Mutational analysis of an antibody Fv against a molybdopterin converting factor subunit

The surface covered by the antibody lay on the small subunit of molybdopterin converting factor from Thermodesulfobacteriota. It was largely nonpolar, combining strands that bore phenylalanine and leucine with a proline-rich loop and a helical segment presenting tyrosine and methionine.

Target sequence: MTPPNHKTDAGTEDNEKFIKITFNAFSFLQKKLNKNGFDYYNVTQKIPRGSTINDLLARLKLQQKDVEGVFLNGLIKPFDTVIQDGDRLGLLPPGTPGPYRVMLGIVKGDKTK

Starting Fv: VH: QVQLVQSGAEVKKPGSSVKVSCKASGGTFYESIISWVRQAPGQGLEWMGWILSTLGKINYAQKFQGRVIITADESSNTAYMELNSLKSEDTAVYYCAKAHLFGYYDDDDDHKQAFDIWGQGTMVTVSS VL: DIVLTQTPLSLPVSLGDQASISCRSSQSLVDSDGKNWLHWYLQKPGQSPKLLIYKASNRASGVPDRFSGSGSGTDFTLKISRVEAEDLGVYFCSQLVDLKSITFGAGTKLELK

Co-folded model of the target and the binder:
Amino acid sequence: MTPPNHKTDAGTEDNEKFIKITFNAFSFLQKKLNKNGFDYYNVTQKIPRGSTINDLLARLKLQQKDVEGVFLNGLIKPFDTVIQDGDRLGLLPPGTPGPYRVMLGIVKGDKTK
Amino acid sequence: QVQLVQSGAEVKKPGSSVKVSCKASGGTFYESIISWVRQAPGQGLEWMGWILSTLGKINYAQKFQGRVIITADESSNTAYMELNSLKSEDTAVYYCAKAHLFGYYDDDDDHKQAFDIWGQGTMVTVSS
Amino acid sequence: DIVLTQTPLSLPVSLGDQASISCRSSQSLVDSDGKNWLHWYLQKPGQSPKLLIYKASNRASGVPDRFSGSGSGTDFTLKISRVEAEDLGVYFCSQLVDLKSITFGAGTKLELK
Repeated sequence: MTPPNHKTDAGTEDNEKFIKITFNAFSFLQKKLNKNGFDYYNVTQKIPRGSTINDLLARLKLQQKDVEGVFLNGLIKPFDTVIQDGDRLGLLPPGTPGPYRVMLGIVKGDKTK
Repeated sequence: QVQLVQSGAEVKKPGSSVKVSCKASGGTFYESIISWVRQAPGQGLEWMGWILSTLGKINYAQKFQGRVIITADESSNTAYMELNSLKSEDTAVYYCAKAHLFGYYDDDDDHKQAFDIWGQGTMVTVSS
Repeated sequence: DIVLTQTPLSLPVSLGDQASISCRSSQSLVDSDGKNWLHWYLQKPGQSPKLLIYKASNRASGVPDRFSGSGSGTDFTLKISRVEAEDLGVYFCSQLVDLKSITFGAGTKLELK
């Protein structure tokens, strides 16, 4: 006698409530993420659908001052940007050298002044 | 220590293409830009382009735009440079070089923001 | 493109001599933080280039203190206080202030008289 299959509803509910994203973090963020219990290299995360970049940072126990810029699918984005399923993120700390900051298009606040 | 190991020498005919590989050994590319620089016999160094694969960023030197394709495979820690429509003037040693993009707070890593690690070079000879 | 002009192109020396190599830039190499993004490399015969001096005046790891770099803005100098046989080869300056168009000087060949 074969038991009933109940897996379909759980899979559908997960897709409706959650998205799957991948992130990388650089420089001193790596140690900070490790201390917070997270990896930092091609990390897959399941996060609530509708999450912003700020929501991801809070989930990773990072403060806004820890992250100067976030790449979303190869482009720098505002921190209130809503993340989509399958998105790839790069978390960039403060301290990026001047020429690399210009090349990456990092939009600075007045932190360095 | 991280080493960059490049593919072997190549002999090509004009009009063909070449693809040179650059594999990181003893480390990864994930914080790094990989730059391609060539040196014709008896000549200086000429930058061709670089890739920062972790962020999906690529820049090509204007001279090579449209002829060069730089890619990377993160799973194998290997970068590639493909040069199309080869001419005899493309005869050169092709180097890959690595720099760390993002700063650390101590001075021991500051030199890594320059190209402090170079591959051994790949001789590409283009002759009819 | 930023043009780097090295002088001399050939520098014959005797072992034990002082040597001085100039690199002049068509544009300032100073970033927004006041750092000069001018680097010096040595290419020994049959070898890849090796970093000697980064950001105008800082010796790379393992570089003997007989090598020193100086200069700011557009005018830079590499000095060797006492030339040894292992110092022979071609010296290149390079700029990383414009990462969309990295350039090198033509090189200075340090060779025995």

All structures and binding outcomes described here were predicted by computer, and none was measured. Antibody residues carry the prefix H: (heavy chain) or L: (light chain) and are numbered sequentially along each chain, while target residues have no prefix. Each variant was made from the running best and compared with it.

1. L:Lys100, a CDR-L3 residue with no stable target contact, was mutated to Ser. Predicted affinity was essentially unchanged, and the starting design was kept. The serine only grazed Met103, suggesting that neither side chain contributed much.

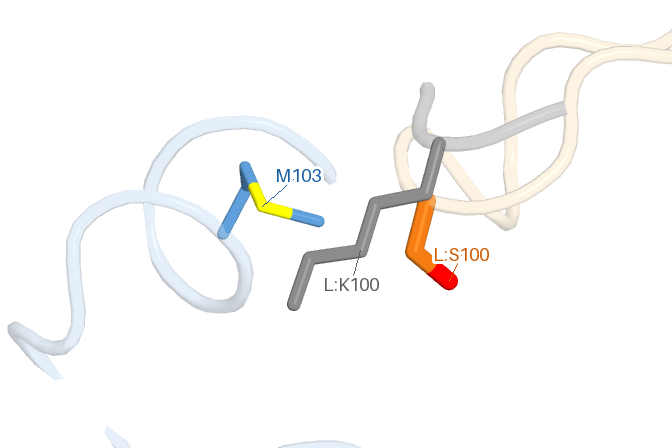
L:Lys100 to Ser beside Met103, with the old side chain in gray, the new one in orange and the target in blue. Only one of the repeated predictions is pictured each time, with dashes for its possible hydrogen bonds; some don't hold up in repeat predictions, and the text doesn't count them.

2. This variant combined H:Glu31 to Asp, L:Asp33 to Pro and L:Val97 to Met. The glutamate had rested on Phe26 and hydrogen-bonded to Gln30, while L:Asp33 and L:Val97 had brushed Gly98 and Pro99, respectively. Predicted affinity held level, and the variant was set aside. H:Asp31 retained Phe26 without the hydrogen bond, L:Pro33 made no lasting contact, and L:Met97 remained marginal. Nearby, L:Asp31 lost its contact with Pro99.

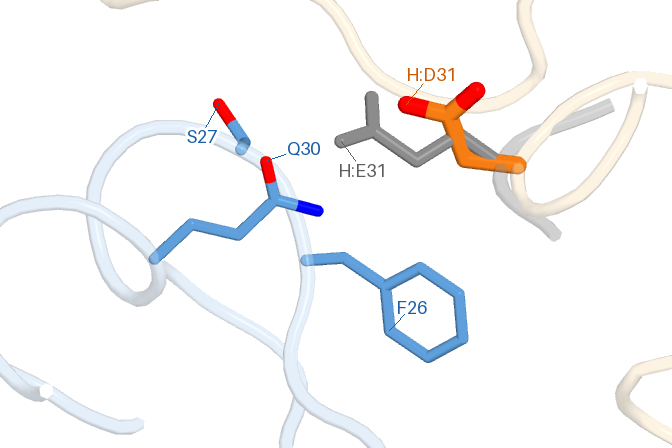
H:Glu31 to Asp, with Phe26, Ser27 and Gln30.

3. H:Tyr30 to Phe, H:Trp50 to Ser and H:Thr54 to Asn were introduced together. The tyrosine had touched Tyr40 and Tyr41, the tryptophan Met103, and the threonine Asn24 and Phe26. With predicted affinity about the same, none was retained. H:Phe30 additionally reached Asn24 and Phe26, and H:Asn54 hydrogen-bonded to Asn24, but H:Ser50 no longer met the target. Gains and losses may have cancelled.

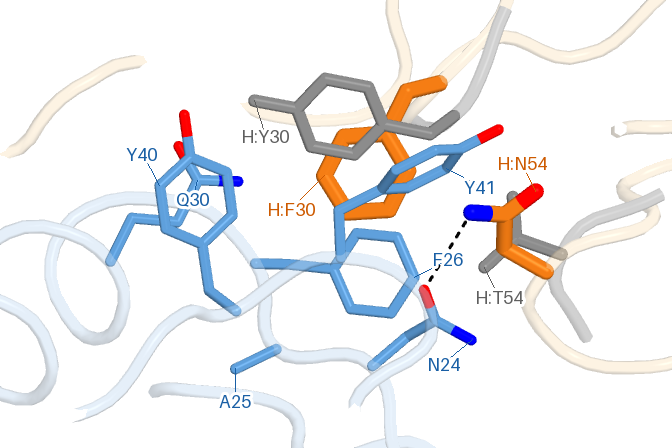
H:Tyr30 to Phe and H:Thr54 to Asn, with Asn24, Phe26, Tyr40 and Tyr41.

4. L:Leu99, which lay against Pro99, Tyr100 and Met103, was mutated to Phe. No appreciable change in affinity was predicted, so leucine stayed. The ring met the same residues, implying that this nonpolar patch accepted extra bulk without rewarding it.

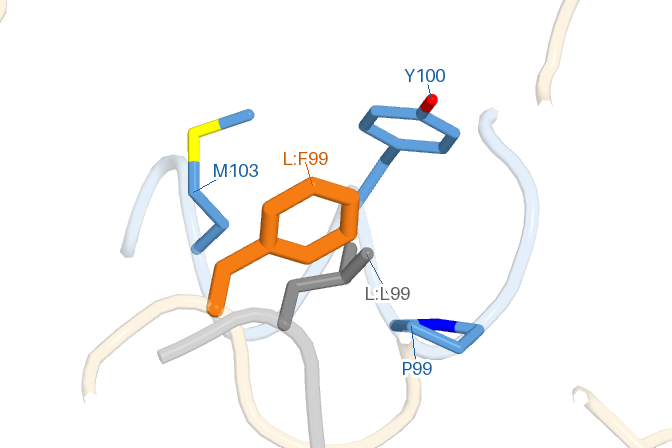
L:Leu99 to Phe, with Pro99, Tyr100 and Met103.

5. The mutations were H:Lys57 to Ile in CDR-H2, and H:His100 to Glu and H:Gln113 to Asn in CDR-H3. The lysine had contacted Phe71 and Leu104, and the histidine had skimmed Tyr100. The glutamine had touched Pro97 and hydrogen-bonded through its backbone to Tyr100. Predicted affinity rose, and the variant became the running best. H:Ile57 kept Phe71, H:Glu100 stayed peripheral, and H:Asn113 kept the backbone bond. Removing a charge beside Phe71 may have helped, but no added contact explained the gain, and no mutation could be credited individually.

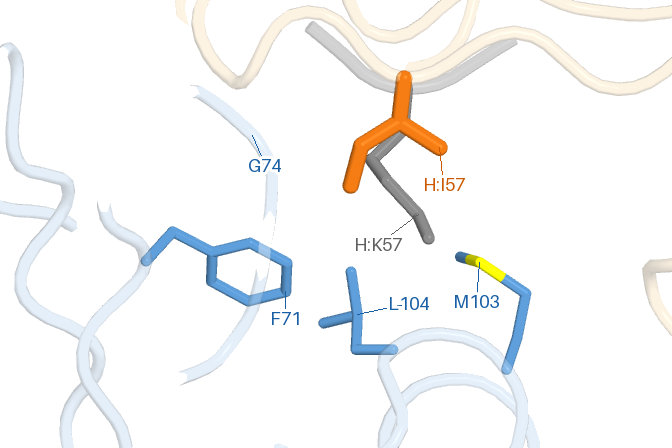
H:Lys57 to Ile, with Phe71, Met103 and Leu104.

6. H:Leu101 in CDR-H3, then touching Tyr100 and Leu104, was mutated to Pro. The change was expected to enhance affinity and was carried forward. Proline remained against Tyr100, while neighbouring H:Phe102 gained Leu104 and lost Thr96. Because proline restricts backbone rotation, it may have steadied a loop shape suited to this surface.

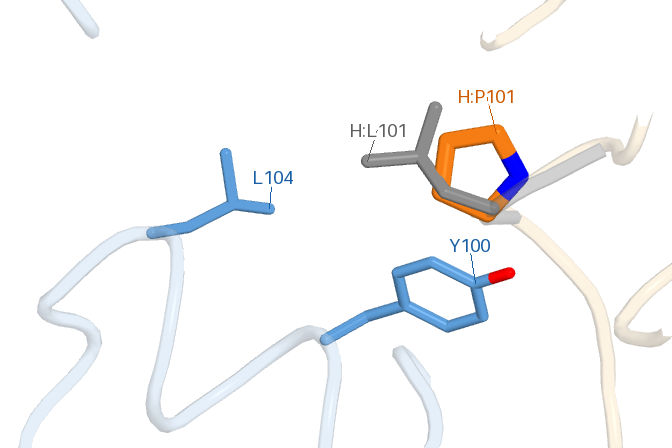
H:Leu101 to Pro, with Tyr100 and Leu104.

7. This variant carried H:Thr54 to Val, H:Pro101 to Phe and H:Phe102 to Val. The threonine had contacted Phe26, the proline Tyr100, and the phenylalanine Phe26, Leu92 and Leu104. Predicted affinity was similar, leaving the running best in place. Both valines touched only Phe26, H:Phe101 spanned Phe26 and Tyr100, and the H:Asn113 backbone bond disappeared. The new ring possibly compensated for the one removed beside it.

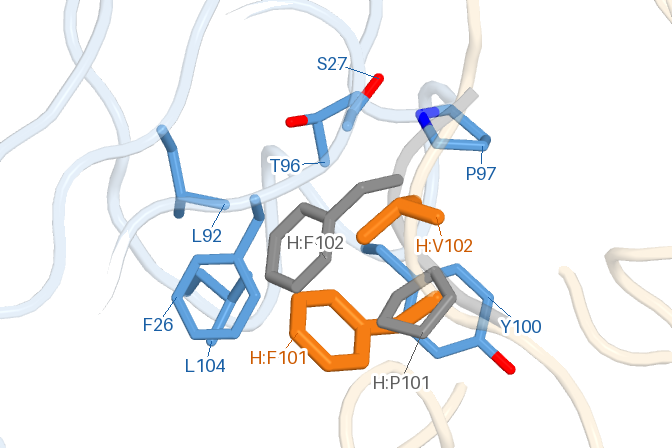
H:Pro101 to Phe and H:Phe102 to Val, with Phe26, Leu92, Tyr100 and Leu104.

8. H:Tyr105 in CDR-H3, then lacking any consistent target contact, was mutated to Glu. Predicted affinity hardly moved, and tyrosine was kept. The glutamate lay against Phe28, although an aromatic face probably offered little to a negatively charged side chain.

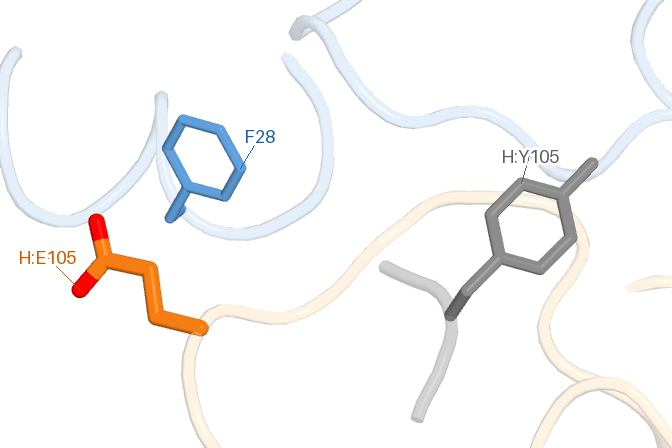
H:Tyr105 to Glu beside Phe28, with the old binder superimposed on the new pose.

9. L:Leu96 in CDR-L3, at the fringe of Pro99 and Tyr100, was mutated to Val. The mutation was predicted to be neutral and was not adopted. Valine made only glancing contact with Pro99, consistent with a minor role for this position.

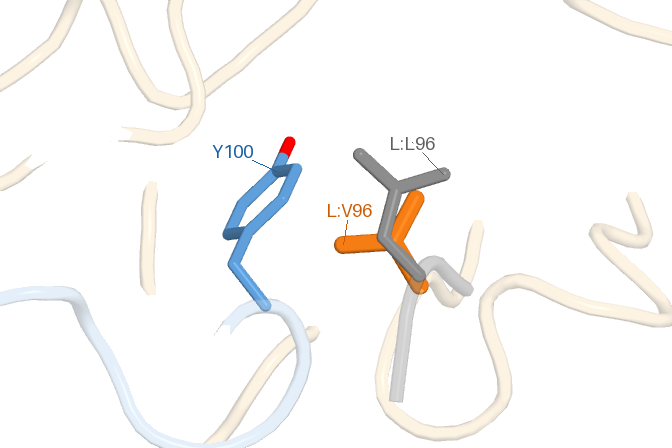
L:Leu96 to Val, with Tyr100.

10. L:Trp37, a framework residue lying against Pro97, Pro99 and Tyr100, was mutated to Val. Predicted affinity fell sharply, and tryptophan was retained. Valine scarcely reached Pro99, and Tyr100 also lost its contact with H:Pro101 and its bond to H:Asn113. Proline rings stack well on aromatic faces, so the broad indole probably provided a platform that a small branched side chain could not.

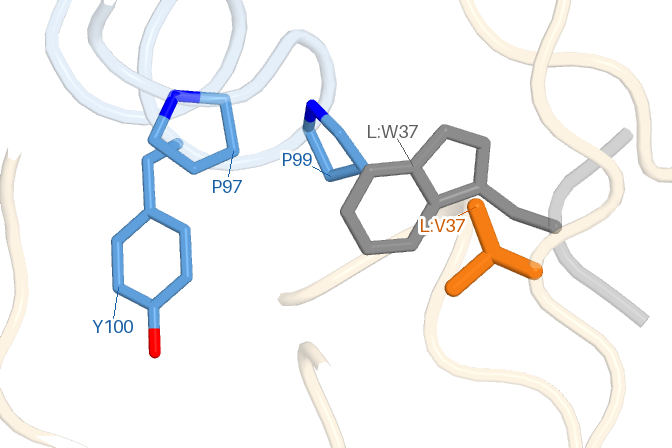
L:Trp37 to Val, with Pro97, Pro99 and Tyr100.

11. H:Leu55 to Phe, H:Phe102 to Arg and L:Asp33 to Ile were combined. H:Leu55 had contacted Phe26, Phe71 and Leu92, H:Phe102 had contacted Phe26, Leu92 and Leu104, and L:Asp33 had brushed Gly98. Predicted affinity was much lower, and the variant was discarded. H:Phe55 touched Phe26 and Gly90, H:Arg102 merely grazed Ser27, Gln30 and Pro97, and L:Ile33 had no stable partner. A charged residue at a nonpolar site was a plausible cause, though inseparable from the accompanying mutations.

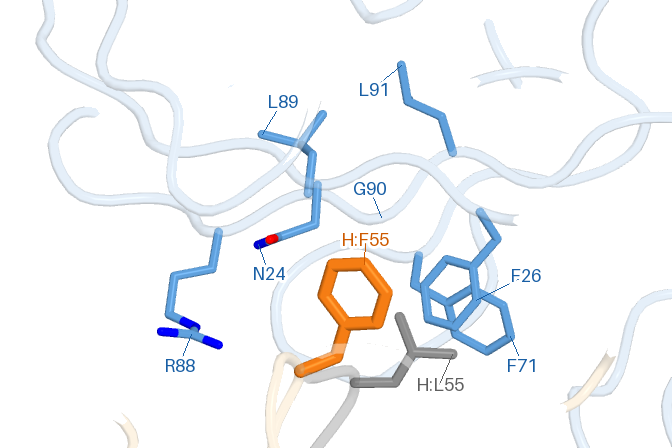
H:Leu55 to Phe, with Asn24, Phe26, Phe71 and Gly90.

12. H:Thr54 to Val and H:Pro101 to Phe were paired with L:Trp37 to Phe. The threonine had touched Phe26, the proline Tyr100, and the tryptophan Pro97, Pro99 and Tyr100. The combination was expected to reduce affinity greatly and was rejected. H:Val54 met Asn24 and Phe26, and H:Phe101 met Tyr100 and Leu104, while H:Phe102 lost Leu104. L:Phe37 held both prolines but lost Tyr100. Since both heavy-chain mutations were tolerated in variant 7, losing the indole seemed the likelier cause, although crowding between the adjacent heavy-chain phenylalanines remained possible.

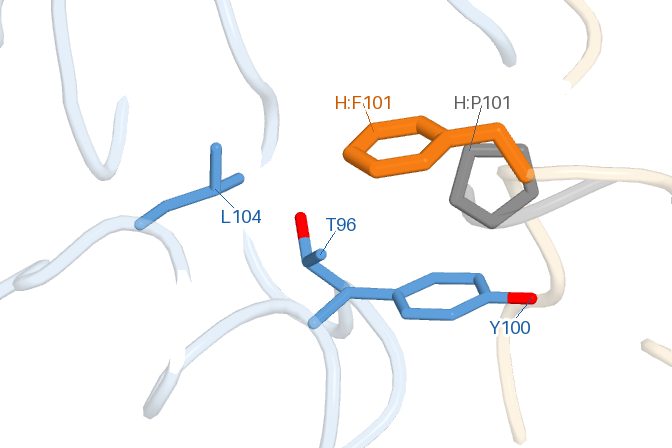
H:Pro101 to Phe, with Thr96, Tyr100 and Leu104.

13. L:Ser32 in CDR-L1, which made no persistent target contact, was mutated to Ala. Predicted affinity remained comparable, and serine stayed. Alanine just reached Gly109, apparently too lightly to matter.

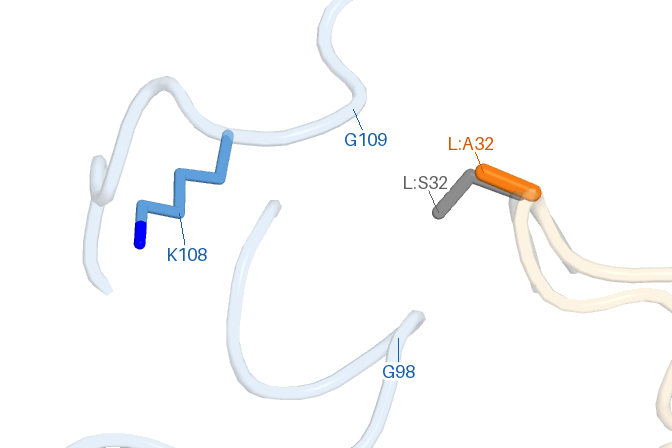
L:Ser32 to Ala, with Gly98, Lys108 and Gly109.

14. H:Glu31 to Asp, in CDR-H1, was tested alone. The glutamate had rested on Phe26 and hydrogen-bonded to Gln30 and the Ser27 backbone. Predicted affinity was higher, and the mutation was kept. Aspartate preserved the Phe26 and Gln30 interactions without the Ser27 bond, while H:Ile57 gained Met103 and H:Phe102 regained Thr96. The shorter side chain may have let the loops settle more favorably. In variant 2, the companion mutations or the earlier background could have masked this benefit.

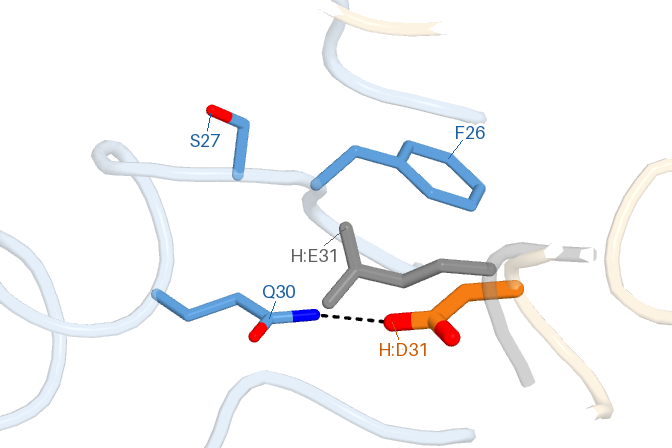
H:Glu31 to Asp, with Phe26, Ser27 and Gln30.

Variant 14 was the best design overall, with a confidently modelled interface and far higher predicted affinity than the start. It carried H:Glu31 to Asp, H:Lys57 to Ile, H:His100 to Glu, H:Leu101 to Pro and H:Gln113 to Asn.

Final Fv: VH: QVQLVQSGAEVKKPGSSVKVSCKASGGTFYDSIISWVRQAPGQGLEWMGWILSTLGIINYAQKFQGRVIITADESSNTAYMELNSLKSEDTAVYYCAKAEPFGYYDDDDDHKNAFDIWGQGTMVTVSS VL: DIVLTQTPLSLPVSLGDQASISCRSSQSLVDSDGKNWLHWYLQKPGQSPKLLIYKASNRASGVPDRFSGSGSGTDFTLKISRVEAEDLGVYFCSQLVDLKSITFGAGTKLELK

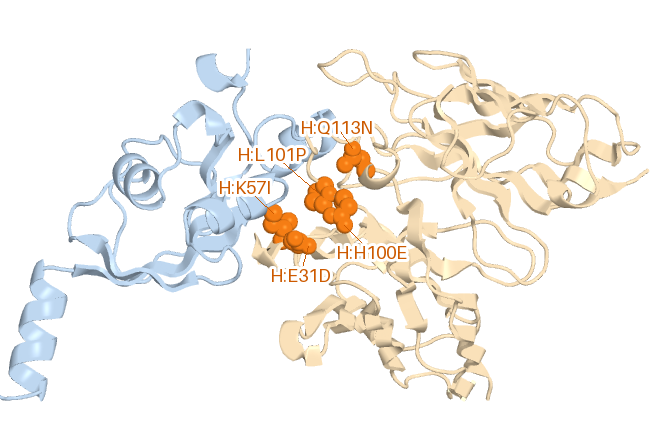
The final complex, with the target in pale blue, the binder in pale orange and side chains differing from the start as orange spheres.

Overall, the predictions favored nonpolar coverage of two adjoining patches. At Pro97, Pro99 and Tyr100 they favored the large ring of L:Trp37, supported by leucine or phenylalanine at L:99. Across Phe26, Phe71, Leu92 and Leu104, the interface was carried by hydrophobic H:Leu55, H:Ile57 and H:Phe102. The individually supported gains came from a rigid proline at H:101 and a short acidic residue at H:31 facing Gln30, whereas H:Ile57, H:Glu100 and H:Asn113 were supported only as a group. Peripheral light-chain mutations offered little. The predictions argued against shrinking L:Trp37 and, less certainly, against placing a charge at H:102 or more bulk at H:55.